The target was a BRCT domain-containing protein from Entamoeba.

Target sequence: MTTQPIQEISNQFLSGYVICVSGYSTDERVLLGGMIEQFGGIYMEDMESRSVSFLLSKGLTSDKARHAKRWGVPVLNHQWLFDCIIERRFVSINNYILNPSM

Starting minibinder sequence: PSLEERKEYEKTEEKMKEVLYRFAEESAEIFGMSKKEVKRQSKEIVEILQGKPGDMHDIVMQAIKVARK

Folding the sequences together gives this model.
Amino acid sequence: MTTQPIQEISNQFLSGYVICVSGYSTDERVLLGGMIEQFGGIYMEDMESRSVSFLLSKGLTSDKARHAKRWGVPVLNHQWLFDCIIERRFVSINNYILNPSM
Amino acid sequence: PSLEERKEYEKTEEKMKEVLYRFAEESAEIFGMSKKEVKRQSKEIVEILQGKPGDMHDIVMQAIKVARK
Repeated sequence: MTTQPIQEISNQFLSGYVICVSGYSTDERVLLGGMIEQFGGIYMEDMESRSVSFLLSKGLTSDKARHAKRWGVPVLNHQWLFDCIIERRFVSINNYILNPSM
Repeated sequence: PSLEERKEYEKTEEKMKEVLYRFAEESAEIFGMSKKEVKRQSKEIVEILQGKPGDMHDIVMQAIKVARK
């Protein structure tokens, strides 16, 4: 008599987020994009506007990272996404932010 | 699916698992993870992505599409 299981909603923990990536190989981008979309996120190939919520990047030297800095978009290590998947929830971004002095 | 399509899928799936393991290795030094923890993490992520209804499938199909261009 209960409604549908809520598990499908919790598996969509990236719903409402637009995520871009930079500095990754083609195979790496396919994996990241697929993982983002599997959990409800929108994978965006271009950093075309201020609609991007987060940028995943290996470093801070790409054009996308420079745009993210200008627009106040957090730039994260991809480990954030892995930890979200393992914990099956949106994990705080704070421990994954790339630091310009590094 | 044809025999050729199944072989292409399985080869591509194995490649994606290897990419995932390499990702986990790259972050290990930054986040202080041992090689044992890296291996466990990548295996756990693969198991989650292989959950029903075939979440890994869409990743593999996109990889095949990209490889064919």

Every structure and every effect on binding described here was a computational prediction, not a measurement.

In the first trial, the S27D variant looked like a far worse predicted binder than the starting design. Binder S27, in helix 1, had rested against target Q79 and hydrogen-bonded to it. The aspartate bonded to target H78 instead, while binder F23 lost its backbone hydrogen bond with that histidine and binder F31 left target Y96. A small, neutral polar group probably suited this spot better than a charge.

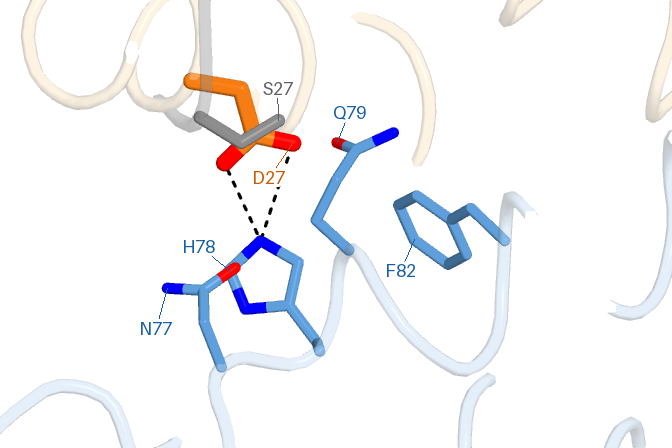
The S27D swap with target N77, H78, Q79 and F82, showing the old side chain in gray, the new one in orange and target residues in blue. Throughout, dashed lines are the polar contacts of just the one model drawn; the text follows the consensus of the predictions, so the two can differ.

The L49F+D58E variant was predicted to bind far worse than the start. In helix 2, binder F49 kept the leucine's contacts with target M35 and F39 and added I85. In helix 3, binder E58 reached target Q38, whereas the aspartate had had no stable partner. Elsewhere, binder D55 left target Q38, binder I59 left target L31, and the backbone hydrogen bond between binder F23 and target H78 disappeared. This trial could not apportion the loss between the swaps.

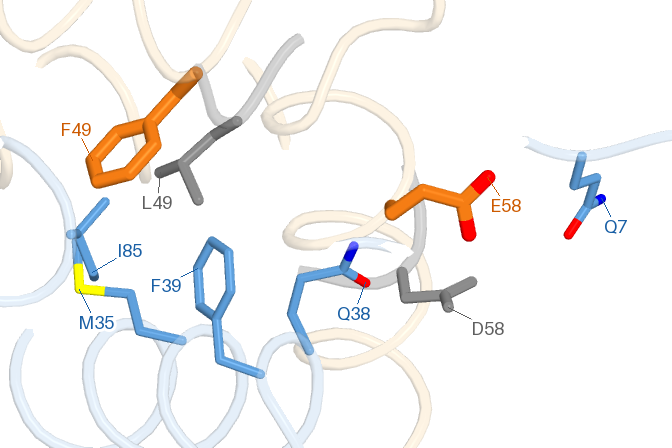
The L49F+D58E swaps with target Q7, M35, Q38, F39 and I85.

F23V+I48N was strongly unfavorable for predicted binding. Binder F23, in helix 1, had nestled among target Y24, E28, L31, L32, H78 and F82, and binder I48, in helix 2, had lain against target I85 and R88. The variant could not be placed reliably on the target. Both swaps removed nonpolar surface, so either might have been responsible.

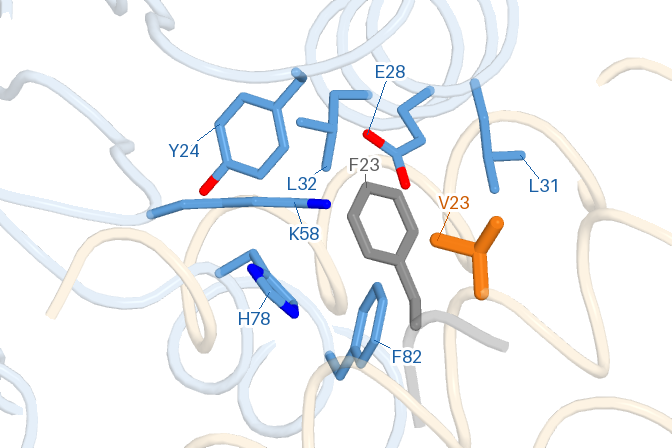
The F23V swap, overlaid on the earlier design's pose, with target Y24, E28, L31, L32, K58, H78 and F82.

The L49V variant looked like a much weaker binder than the start in the prediction. Valine still touched target M35 and F39 and gained a backbone hydrogen bond with target Q38. However, binder D55 lost its contact with Q38, and binder I59 came away from target L31 and G34. The shorter, beta-branched side chain may have changed how the binder sat, at the expense of helix 3.

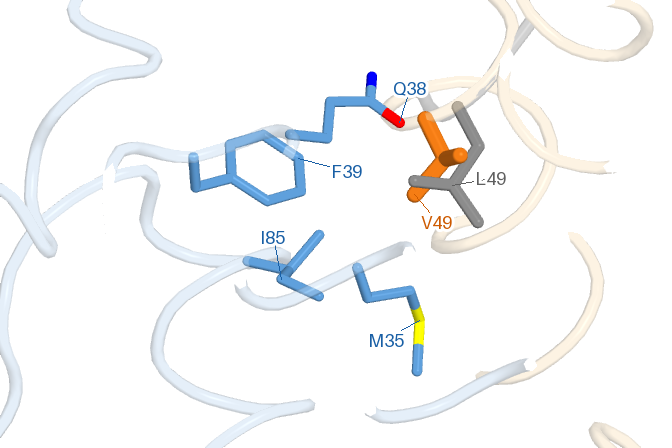
The L49V swap with target M35, Q38, F39 and I85.

With F23M, the prediction was that the binder held the target better, and this variant became the best design so far. Methionine kept the contacts with target Y24, E28, L32, H78 and F82, along with the backbone hydrogen bond to H78, and gave up only L31. No new contact explained the gain, but a flexible nonpolar chain may have fitted this pocket more comfortably than a rigid ring.

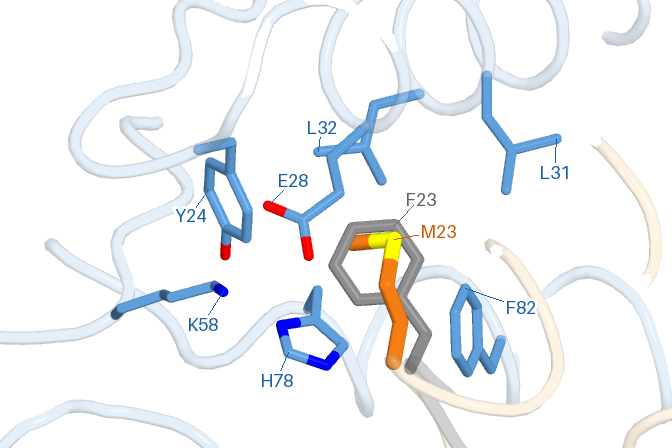
The F23M swap among target Y24, E28, L31, L32, K58, H78 and F82.

M23Y was computed to be highly unfavorable for binding relative to the best design so far. The methionine's well-defined seat gave way to an uncertain placement of the binder. Since phenylalanine had fitted here, tyrosine's extra hydroxyl was the likely problem, either crowding the pocket or being buried without a partner.

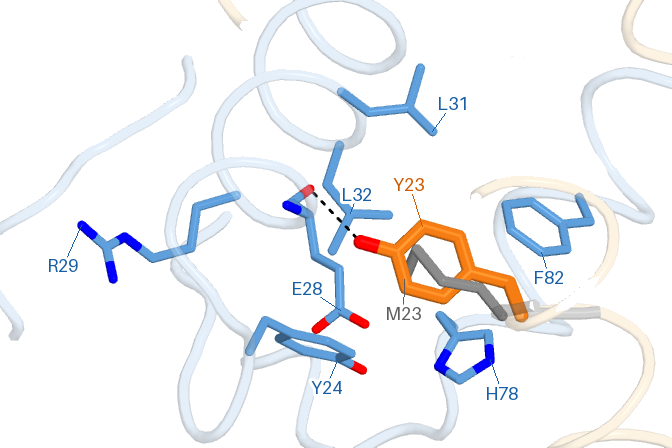
The M23Y swap with target Y24, E28, R29, L31, L32, H78 and F82.

The M16V variant looked like a worse predicted binder than the best design so far. Binder M16, in helix 1, had lain across target V30 and L31, but valine only grazed L31. Some contacts appeared elsewhere, yet binder I59, Q62 and V66 lost target L31, V30 and T26, respectively. This nonpolar patch seemed to need methionine's reach.

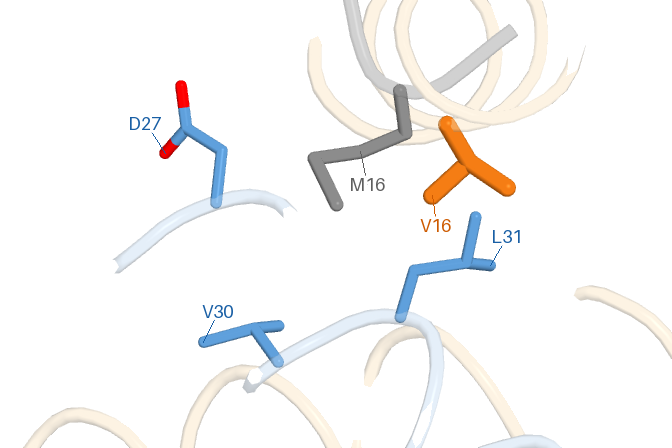
The M16V swap beside target D27, V30 and L31.

The F31Y+D55G variant was predicted to bind better, and both swaps joined F23M in the best design so far. In helix 1, binder Y31 touched target N77, Q79 and Y96, just as phenylalanine had. In helix 3, binder D55 had no lasting target contact in the preceding design, whereas glycine made a backbone hydrogen bond with target Q38. Binder loop residue K52 also settled against Q38 and bonded to its backbone. Removing the aspartate may have let this region approach more closely, although neither swap was tested alone.

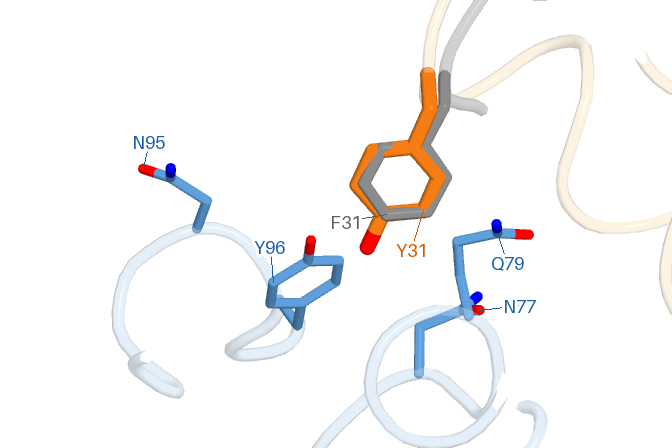
The F31Y swap with target N77, Q79, N95 and Y96.

L49K was very unfavorable for modelled binding. Leucine had packed against target M35 and F39, but lysine found no consistent partner. Binder K52 also lost its hold on target Q38 and F39, while binder P53 met target I9 and S10, suggesting a shifted pose. A charged group was probably too costly to bury against this greasy surface.

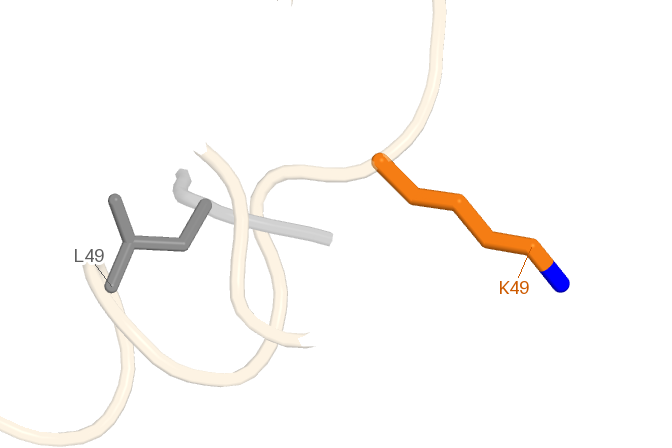
The L49K swap, with the old binder overlaid on the new pose.

The M16E+M23Y variant looked, computationally, like a far poorer binder than the best design so far. No dependable pose emerged, so its contacts could not be read. Glutamate put a charge where binder M16 had covered target V30 and L31, but M23Y alone had already caused a large drop, leaving the effect of M16E unknown.

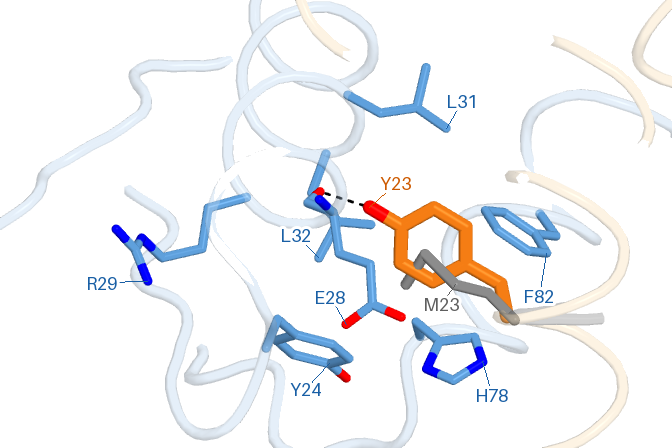
The M23Y swap among target Y24, E28, R29, L31, L32, H78 and F82.

For E26K+E44V, the prediction was about the same binding, and the swaps were not kept. Binder E26, in helix 1, had formed a salt bridge with target K58 while sitting near the like-charged target E28. Lysine lost both the attraction and the repulsion, which may have cancelled out. In helix 2, binder V44 touched target I86 as the glutamate had.

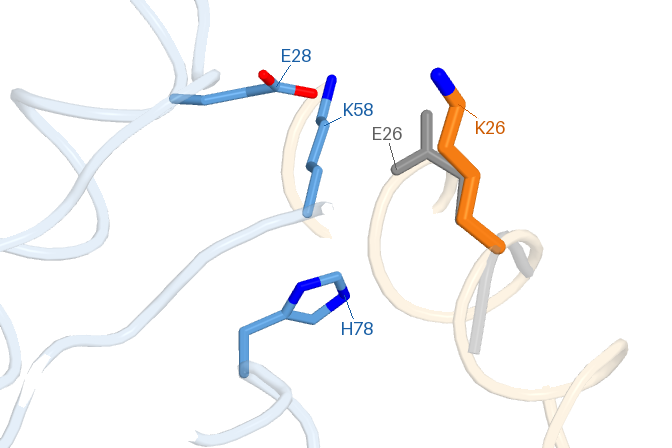
The E26K swap with target E28, K58 and H78.

M33H was neutral for predicted binding and was not carried forward. This binder loop residue went from brushing target Q79 to packing against it, while binder Q41 lost its hydrogen bond to target D83. These changes were presumably minor or offsetting.

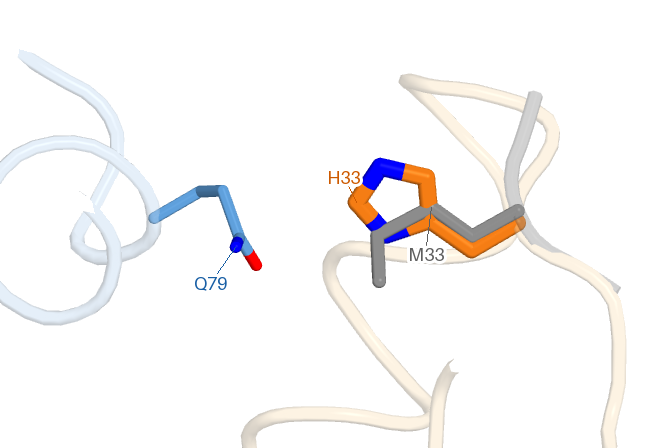
The M33H swap beside target Q79.

The L49F variant looked like neither a better nor a worse predicted binder than the best design so far, so leucine stayed. The ring kept target M35 and F39 and added Q38 and I85, showing that more contacts need not improve a design. The earlier drop with L49F+D58E might therefore have come from D58E or the pairing, although the binder had since changed at other positions.

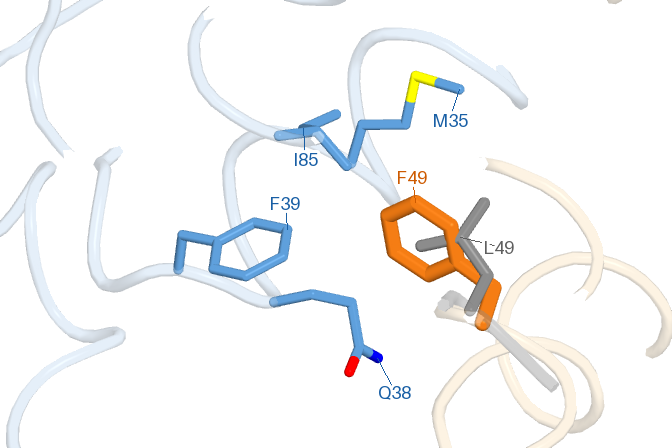
The L49F swap with target M35, Q38, F39 and I85.

The M33Q+G54K variant was computed to bind about as well as the best design so far, and neither loop swap was retained. Binder Q33 only skimmed target Q79, like the methionine. Binder K54 made a backbone hydrogen bond with target Q38, which glycine had hardly reached. That gain was possibly balanced by binder Q41 and E44 losing target D83 and I86, respectively.

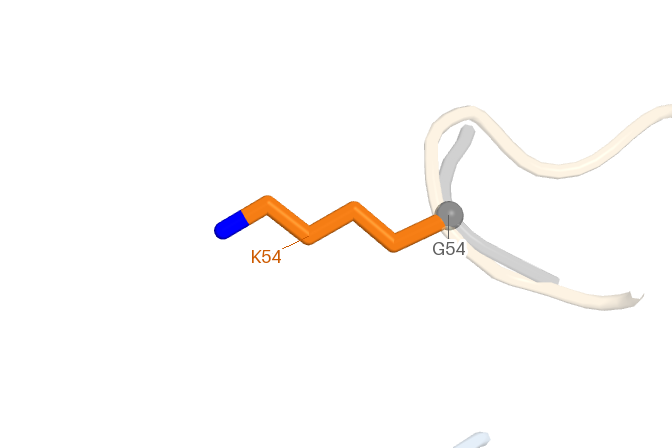
The G54K swap in close-up.

D58A+V66L, both in helix 3, was neutral for modelled binding and was set aside. Binder position 58 made only glancing contact with target Q38 before and after. Binder L66 traded valine's packing on target V30 for light touches on T26 and V30, and the backbone hydrogen bond with target Q38 passed from binder G55 to G54. Both swapped side chains seemed peripheral.

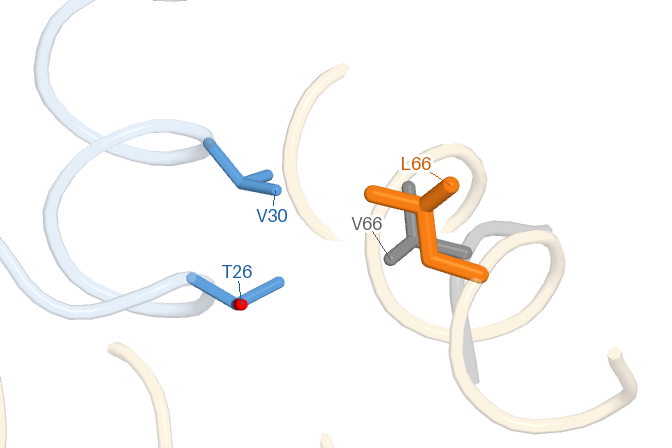
The V66L swap beside target T26 and V30.

The Q41R variant looked level with the best design so far in predicted binding and did not replace it. Binder Q41, in helix 2, had hydrogen-bonded to target Q79 and D83. Arginine instead formed a salt bridge with D83 and still touched target I86, though binder E44 no longer did. The charge pair apparently did no more than make up for what was lost.

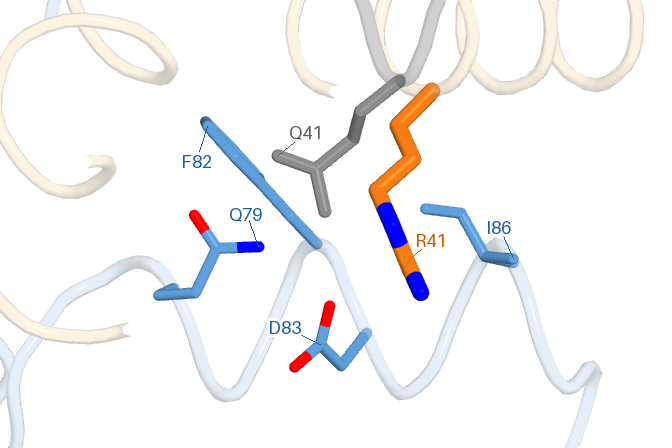
The Q41R swap with target Q79, F82, D83 and I86.

The best design overall carried F23M+F31Y+D55G and was predicted to bind far better than the start, with a confidently modelled interface.

Final sequence: PSLEERKEYEKTEEKMKEVLYRMAEESAEIYGMSKKEVKRQSKEIVEILQGKPGGMHDIVMQAIKVARK

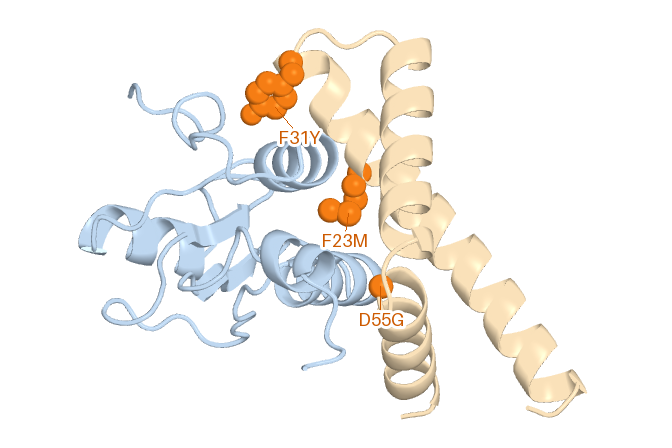
The whole final complex, with the target in pale blue, the binder in pale orange and side chains that differ from the start as orange spheres.

Against this target, the predictions favored well-fitted nonpolar side chains at three binder positions. Position 23 did best with methionine in the pocket around target Y24, L32, H78 and F82. Position 16 preferred methionine to valine over target V30 and L31, and position 49 accepted leucine or, in the later design, phenylalanine against target M35 and F39. Around these, the predictions favored binder S27 bonding to target Q79, and binder Y31 and G55, tested only together, beside target Y96 and Q38.

The single swaps to avoid were tyrosine at binder position 23, aspartate at 27, valine at 16 or 49, and lysine at 49. The pairs F23V+I48N and L49F+D58E also fared badly. Swaps tried at binder positions 26, 33, 41, 44, 54 and 66, mostly in pairs, left predicted binding about the same.